# A helical minibinder against galactose-6-phosphate isomerase LacA

The target was the LacA subunit of galactose-6-phosphate isomerase from Clostridium, and the binder was a 91-residue minibinder. All structures and effects described here were computed, and none was measured by experiment.

Target sequence: MKVIIASDSKSVEFKNGIKEDLIKKGYEVIDKTEGKDVDFYDASNLVCHSILNNEGARGIVIDEYGTGSFNICAKHKYIVCAQVADEHSAKMTRDHNNTSIIAMGSKVTSLEIGKRIAEKFVSSEYSGGRHQIRVDMLNKMA

Starting design: GLSEEQVKEELDYKLDMDVRFFEDFVKRNLPSEKDRKALLKEFKREQKAVVRDAKKALKAGEDKAEVFNSAFDKMSSIYYTAKQKVKAIAQ

Structure prediction before any mutation:
């Protein structure tokens, strides 16, 4: 599985931290904005295109707050995107909506939490557990 | 992947959004209405040509993933170059 990552120019260090951590953990990561001066619109469309054209299975897009990137990705008819700020939400959005792209804010989430969000998102391809995980969570909450 | 019709739909959508975002960028960064109109007109022409050529290629039976990738890359390059022109003028 290939992971697509991109960021606006203001979030490059956050993106690089996540990219390096995922690579260290054995993921193949394609950085669509490496060495580029782009805004969140450009970064979002690069990730969306890569997912739509089967270059990668999971996308991570980062801007300062994540809202801009989320709004762009969500407008693509054939993309399911979620804005996430914590590890639990990252797992839930995969299990519930089969989300292919997450948006994060480099000024919203610490890099350490961002790394955990990214790993949880990209590792959550357990199709057989999707429905069961949601049922188990509801049961635990009752 | 996307069907041929879904590829066309995505390209039309990208055209619309690229124009809207570039127009906003031009309005924010260039004080001269003459400069704004000239850059926007040329940008629209270039983007429309790419989408038209992509649709012709699909109709001619060219591979849809290759057509989609080529069109996306060209449109993104045009957008990036247009923004760099605006930044250079604005300085």
């Amino acid at each position: 599985m290939k992971v697509i990552i991109a960021s606006d120019s203001k979030s490059v260090e956050f993106k690089n931290g996540i990219k390096e951590d995922l690579i260290k953990k054995g993921y193949e990561v394609i950085d669509k904005t490496e060495g580029k001066d782009v805004d969140f619109y450009d970064a979002s469309n690069l990730v969306c295109h890569s997912i739509l054209n089967n270059e990668g299975a999971r996308g991570i897009v980062i801007d300062e707050y994540g809202t801009g990137s989320f709004n762009i990705c969500a407008k693509h008819k054939y993309i399911v995107c979620a804005q996430v700020a914590d590890e639990h939400s990252a797992k839930m959005t995969r299990d519930h909506n089969n989300t292919s792209i997450i948006a994060m804010g480099s000024k919203v989430t610490s890099l350490e939490i961002g790394k955990r969000i990214a790993e949880k998102f990209v590792s959550s391809e357990y199709s057989g557990g999707r429905h069961q995980i949601r049922v188990d969570m509801l049961n635990k909450m009752a | 992947g996307l069907s041929e019709e879904q590829v066309k739909e995505e390209l039309d959508y990208k055209l619309d959004m690229d124009v809207r975002f570039f127009e906003d960028f031009v309005k924010r960064n260039l004080p001269s209405e003459k400069d704004r109109k000239a850059l926007l007109k040329e940008f629209k022409r270039e983007q429309k040509a790419v989408v038209r050529d992509a649709k012709k290629a699909l109709k001619a039976g060219e591979d849809k993933a290759e057509v989609f990738n080529s069109a996306f890359d060209k449109m993104s390059s045009i957008y990036y170059t247009a923004k760099q022109k605006v930044k250079a003028i604005a300085q």

The starting design sat on the target mainly through helices 1 and 3. Binder L2 and the beginning of helix 1 met target L52 and the H76–Y78 loop, while binder M17, D18 and F21 gathered around target Y41. Helix 3 ran along target N53, H49, L46 and N45, then formed salt bridges through K83 and K87 with target D37, D39 and D42. Each variant was made from, and compared with, the best binder so far, called the working design.

## Target H49, Y41 and the L52 edge

The first variant carried N69->Y in helix 3, and predicted binding was much weakened. The asparagine had hydrogen-bonded to target H49, whereas the tyrosine only packed against it. A bulky ring seemed a poor replacement for a short polar partner of this histidine.

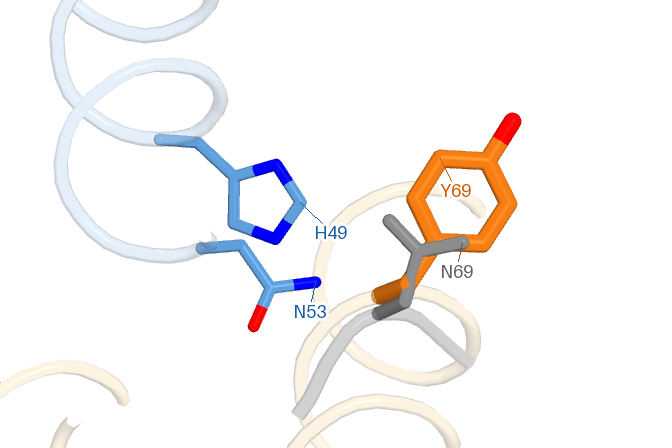
N69->Y near target H49 and N53, with the old side chain gray, the new one orange and target residues blue. Each close-up shows one of several predicted models, with close polar atoms joined by dashes; some don't hold up in repeat predictions, and the text doesn't count them.

With G1->N at the N-terminus and K14->N in helix 1, the design was predicted to be a far looser binder. Binder N1 gained a hydrogen bond to target N54, while position 14 stayed marginal. Some packing appeared elsewhere, but binder A65 lost its backbone hydrogen bond to target N53. These mixed changes did not clearly explain the drop.

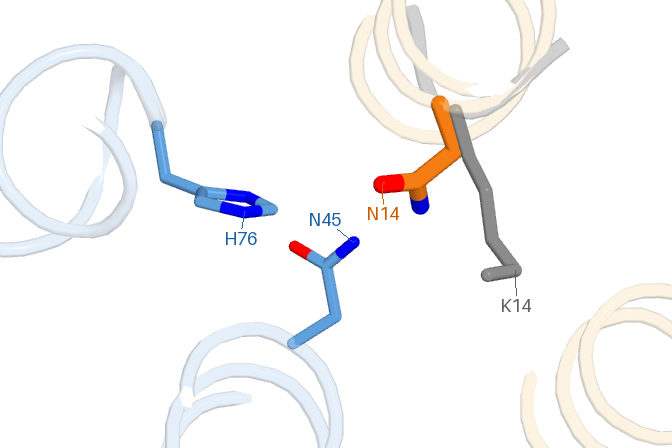
K14->N with target N45 and H76.

Placed together in helix 1, E10->H and D18->L appeared strongly unfavorable to modelled binding. No reliable pose emerged, so the new contacts were unknown. Binder E10 had packed on target L52 and hydrogen-bonded to H76, and binder D18 had hydrogen-bonded to target Y41. Removing both carboxylates may have disturbed separate polar anchors.

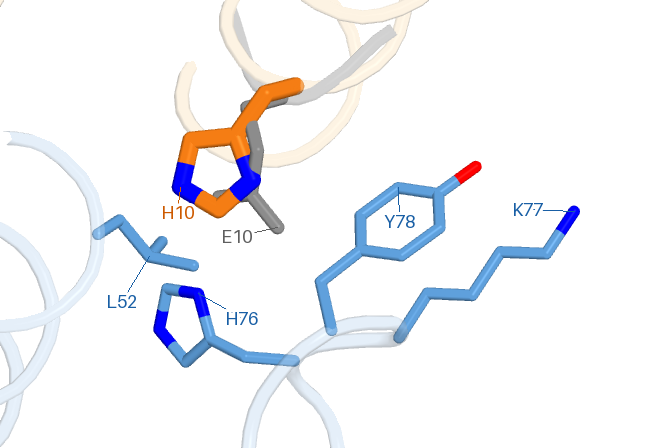
E10->H near target L52, H76, K77 and Y78, with the variant laid onto the earlier design's pose.

The consequence of F72->V in helix 3 was sharply weakened predicted binding. The phenylalanine had spanned target N45, L46 and H49, but valine reached only H49. Binder K14 now touched that histidine, while binder N69 lost its hydrogen bond to it. The large ring probably both covered this surface and supported the neighboring polar contact.

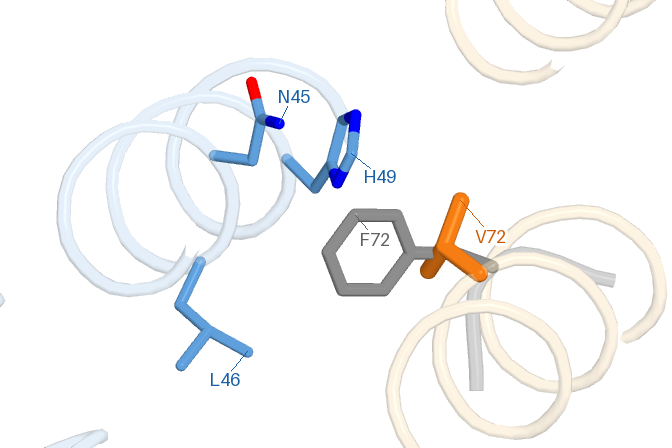
F72->V with target N45, L46 and H49.

The pair F21->L in helix 1 and A65->G in helix 3 was very unfavorable for computed binding. Leucine kept the phenylalanine's contact with target Y41 but missed I72. Glycine retained the backbone hydrogen bond to target N53, which also gained a bond from binder N69, while binder E9 lost its salt bridge to target K77. Reduced packing or glycine's tendency to loosen helices could have been responsible.

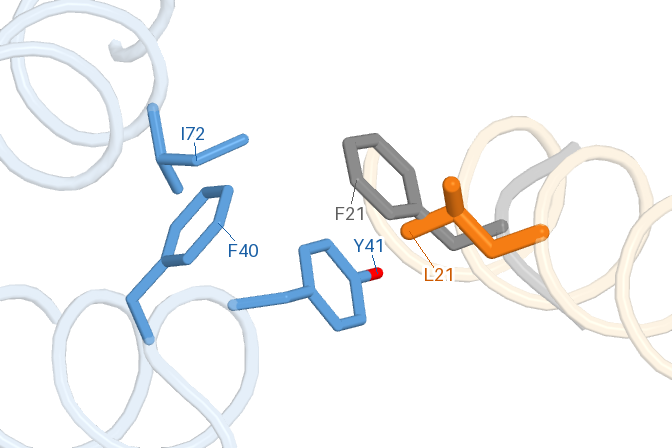
F21->L with target F40, Y41 and I72.

For L2->V in the N-terminal loop with F72->L, predicted binding fell far below that of the working design. Binder V2 gave up the packing on target L52 and Y78 and merely grazed the surface. Binder L72, like the earlier valine, reached only target H49, and the hydrogen bond from binder N69 vanished again. Hydrophobicity alone seemed insufficient at position 72, although the loop substitution may have contributed.

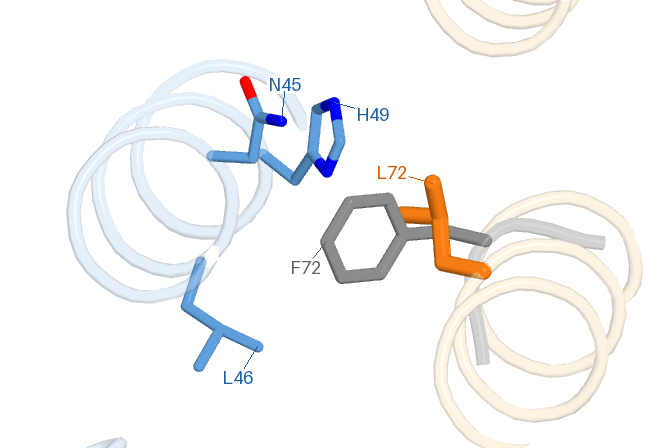
F72->L with target N45, L46 and H49.

The helix 1 variant with E9->Q and E10->Q was expected to bind much more loosely. Binder Q9 kept the hydrogen bond to target Y78 but lost the salt bridge to K77. Binder Q10 packed on target L52 and Y78 without the former hydrogen bond to H76. Because these amides preserved size, the result suggested that this loop preferred negative charge at one or both positions.

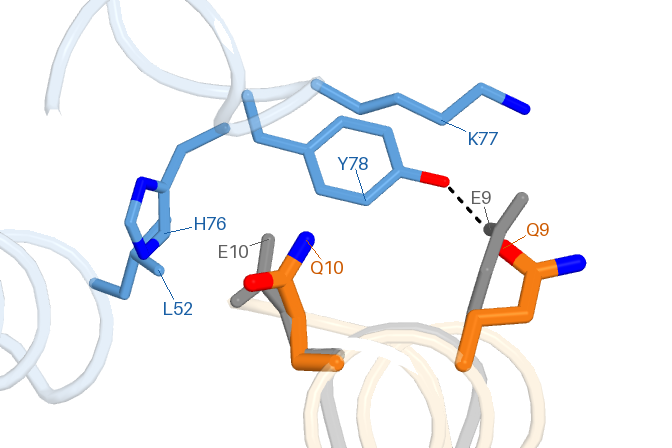
E9->Q and E10->Q with target L52, H76, K77 and Y78.

## Helix 3 beside target N53

In helix 3, N69->D with Y80->S appeared favorable to predicted binding, and this variant became the working design. The aspartate kept the hydrogen bond to target H49 and added one to N53, plausibly because a carboxylate can accept bonds through both oxygens. Binder Y80 had only brushed target D37, and serine made no lasting contact. The contacts pointed toward D69, but neither substitution was tested alone.

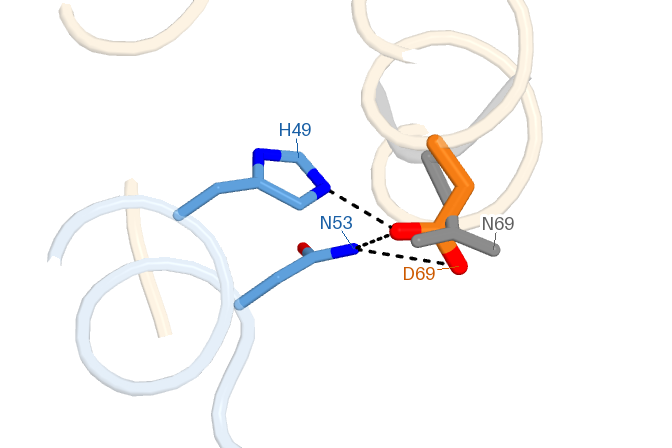
N69->D with target H49 and N53.

The modelled consequence of F68->Y was roughly preserved binding. Both rings packed from helix 3 against target H49 and N53, and the added hydroxyl found no new partner. The working design kept F68.

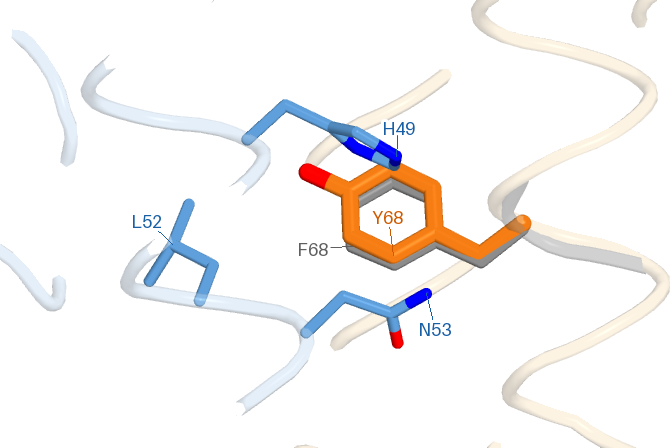
F68->Y with target H49, L52 and N53.

A65->S was about neutral for predicted binding. Serine kept the backbone hydrogen bond to target N53 and added another through its side chain. The extra bond may only have replaced one with water, and A65 stayed.

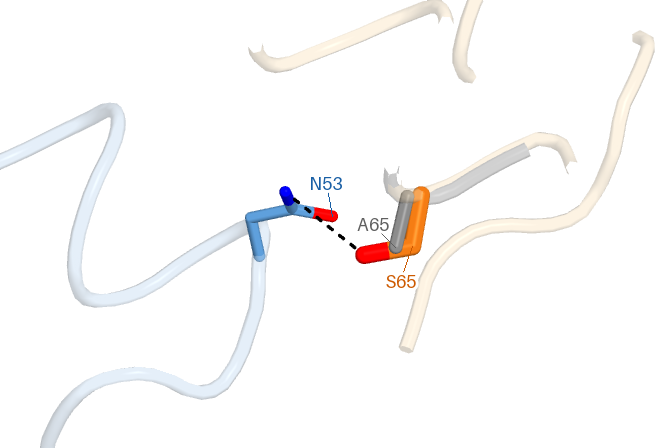
A65->S with target N53.

With K14->L and A65->E, computed binding was greatly weakened. The model gave no trustworthy placement of the binder. Binder K14 had lain loosely beside target Y41 and N45, and binder A65 had sat against target N53. A long, charged glutamate may have crowded that spot, but both variants that replaced K14 fared poorly, so the cause remained open.

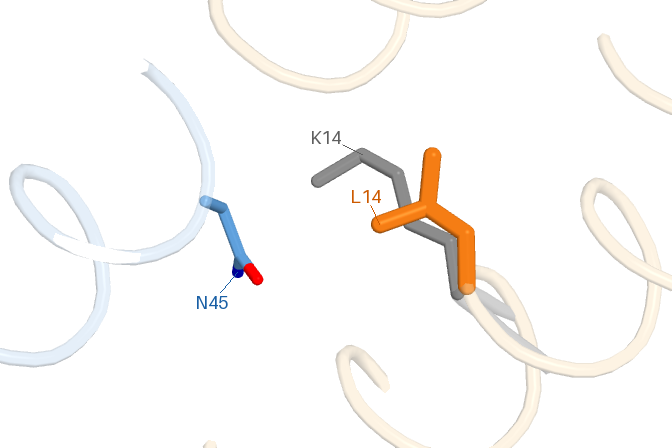
K14->L near target N45, with the variant laid onto the earlier design's pose.

## Helix 1 along target K75 and H76

The M17->Y variant was predicted to bind about as tightly as the working design. Methionine had packed on target Y41, and tyrosine reached K75 as well. The wider contact brought no clear benefit, so M17 remained.

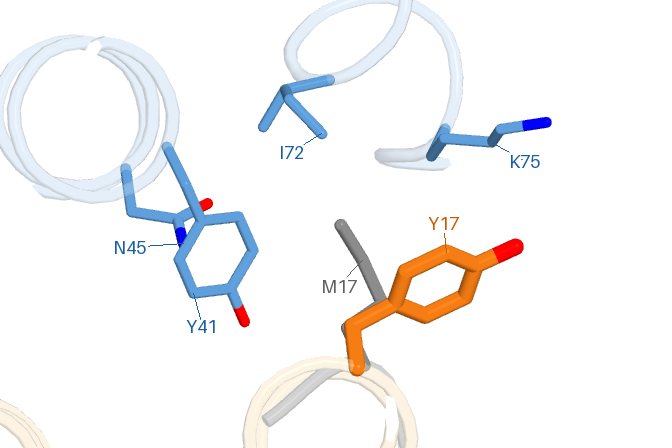
M17->Y with target Y41, N45, I72 and K75.

Y13->N appeared favorable to modelled binding and was carried forward. Tyrosine had packed against target K75 and H76, whereas asparagine hydrogen-bonded to the K75 backbone. Binder M17, one helical turn away, now packed on both of those target residues. The smaller side chain seemed to add a polar anchor while leaving room for its neighbor.

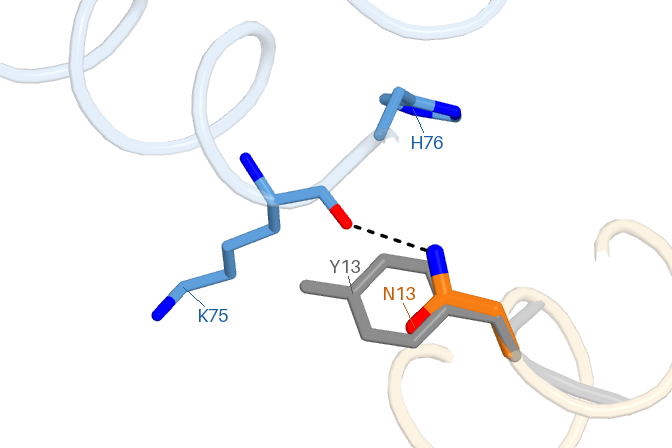
Y13->N with target K75 and H76.

The consequence of E10->Y with N13->Q was a steep fall in predicted binding. Binder Y10 still packed on target L52 and hydrogen-bonded to H76, now packing on it too, and binder Q13 retained the bond to the target K75 backbone. The contacts therefore did not explain the fall. Lost charge at position 10 was one possibility, consistent with the earlier histidine and glutamine variants.

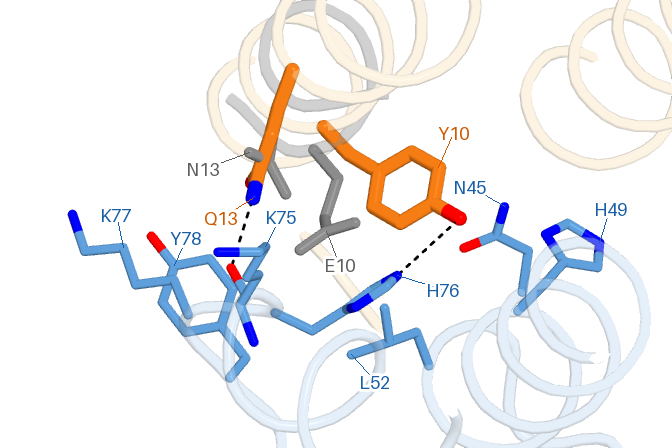
E10->Y and N13->Q with target N45, H49, L52, K75, H76, K77 and Y78.

## The aromatic contacts and their surroundings

F21->L with F68->I was highly unfavorable for computed binding. No dependable pose was obtained. Binder F21 had covered target Y41 and I72, and binder F68 had covered target H49 and N53. Replacing a flat ring with a smaller, branched side chain on each helix probably removed too much packing, though the two effects could not be separated.

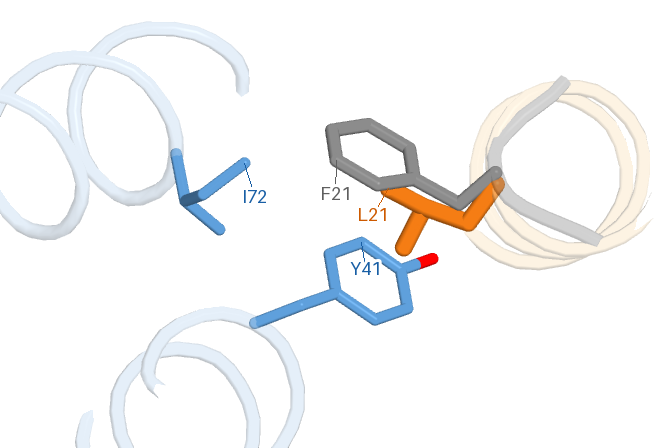
F21->L near target Y41 and I72, with the variant laid onto the earlier design's pose.

For F21->Y, predicted binding was essentially unchanged. Unlike leucine, tyrosine maintained the packing on both target Y41 and I72, consistent with a preference for an aromatic ring. F21 was retained.

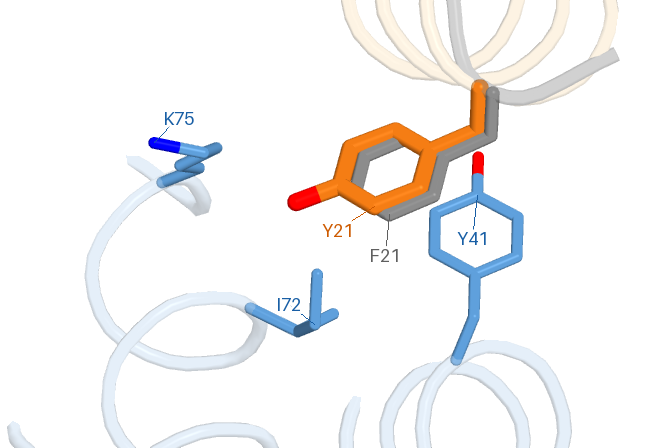
F21->Y with target Y41, I72 and K75.

The helix 1 variant Q6->E was expected to be about as tight a binder as the working design. Glutamate packed on target Y78 as glutamine had, and its charge formed no salt bridge. Q6 stayed in place.

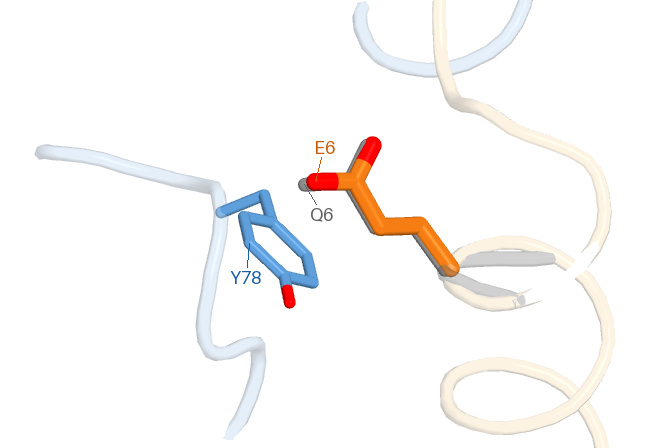
Q6->E with target Y78.

Together, N13->F and F72->L appeared very unfavorable to predicted binding. Binder F13 traded the bond to the target K75 backbone for packing on K75 and H76, and binder M17 lost contact with H76. Binder L72 again reached only target H49. Although binder K14 moved onto that histidine, binder F68 and D69 lost their contacts with it. Both substitutions echoed earlier, less favored arrangements, and either could have contributed.

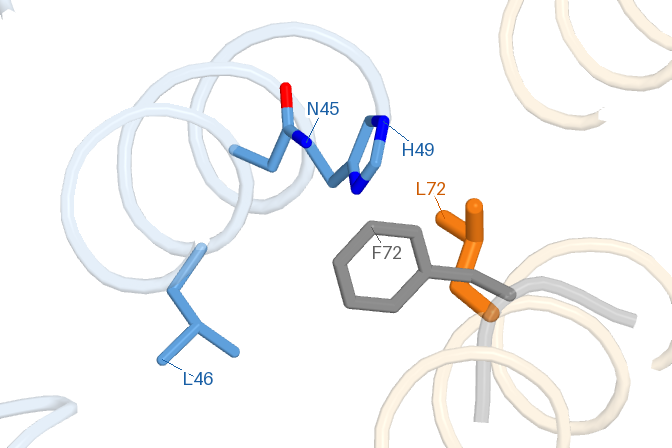
F72->L with target N45, L46 and H49.

The computed consequence of M17->V was broadly preserved binding. Valine packed on target Y41 and K75 but no longer on H76, while binder F21 picked up a contact with K75, perhaps compensating. The working design kept M17.

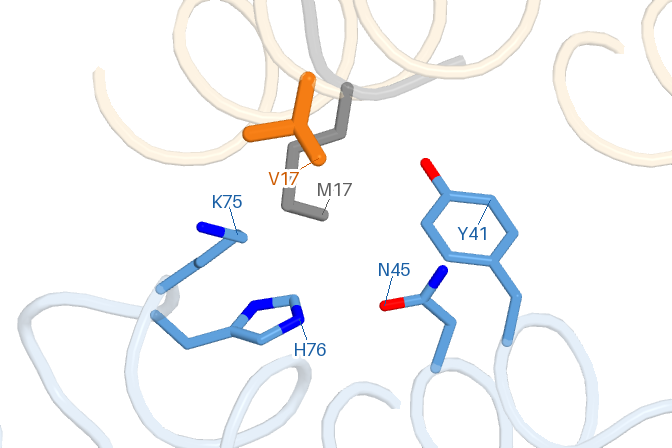
M17->V with target Y41, N45, K75 and H76.

## The final design

The best design overall carried Y13->N, N69->D and Y80->S. It was predicted to bind better than the starting design, with a confidently modelled interface.

Final design: GLSEEQVKEELDNKLDMDVRFFEDFVKRNLPSEKDRKALLKEFKREQKAVVRDAKKALKAGEDKAEVFDSAFDKMSSIYSTAKQKVKAIAQ

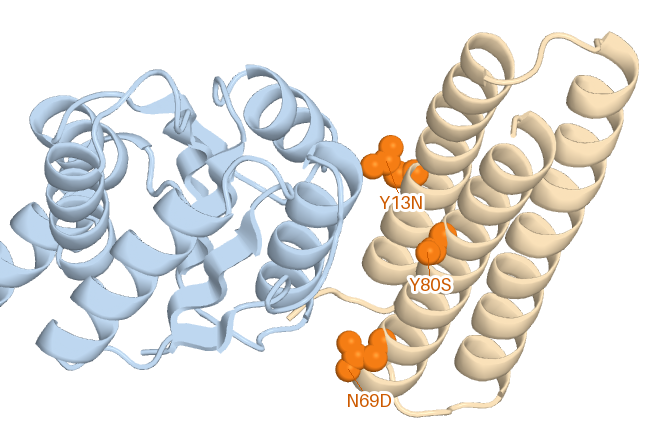
The final complex, with the target pale blue, the binder pale orange and the side chains that differ from the start as orange spheres.

## What the target wanted

The predictions favored aromatic packing flanked by short polar side chains. The clearest requirement was binder F72 across target N45, L46 and H49, since every variant with valine or leuc­ine there fared much worse. Binder positions 21, against target Y41 and I72, and 68, against target H49 and N53, accepted phenylalanine or tyrosine. Aliphatic replacements there looked risky, though they were only tested in pairs.

Among polar contacts, the models favored asparagine at binder position 13 for the target K75 backbone and aspartate at 69, introduced alongside S80, for target H49 and N53. Tyrosine was less favored at both positions. Paired substitutions also argued for keeping binder E9 and E10 beside the target H76–Y78 loop and binder D18 against target Y41. Binder K83 bridged target D39 and D42 but was never varied.

Binder position 6 tolerated glutamate, 17 took tyrosine or valine, and 65 took serine, all without predicted gain. Overall, the predictions favored preserving the aromatic rings and helix 1 carboxylates, and avoiding bulky side chains where a short one could form a hydrogen bond.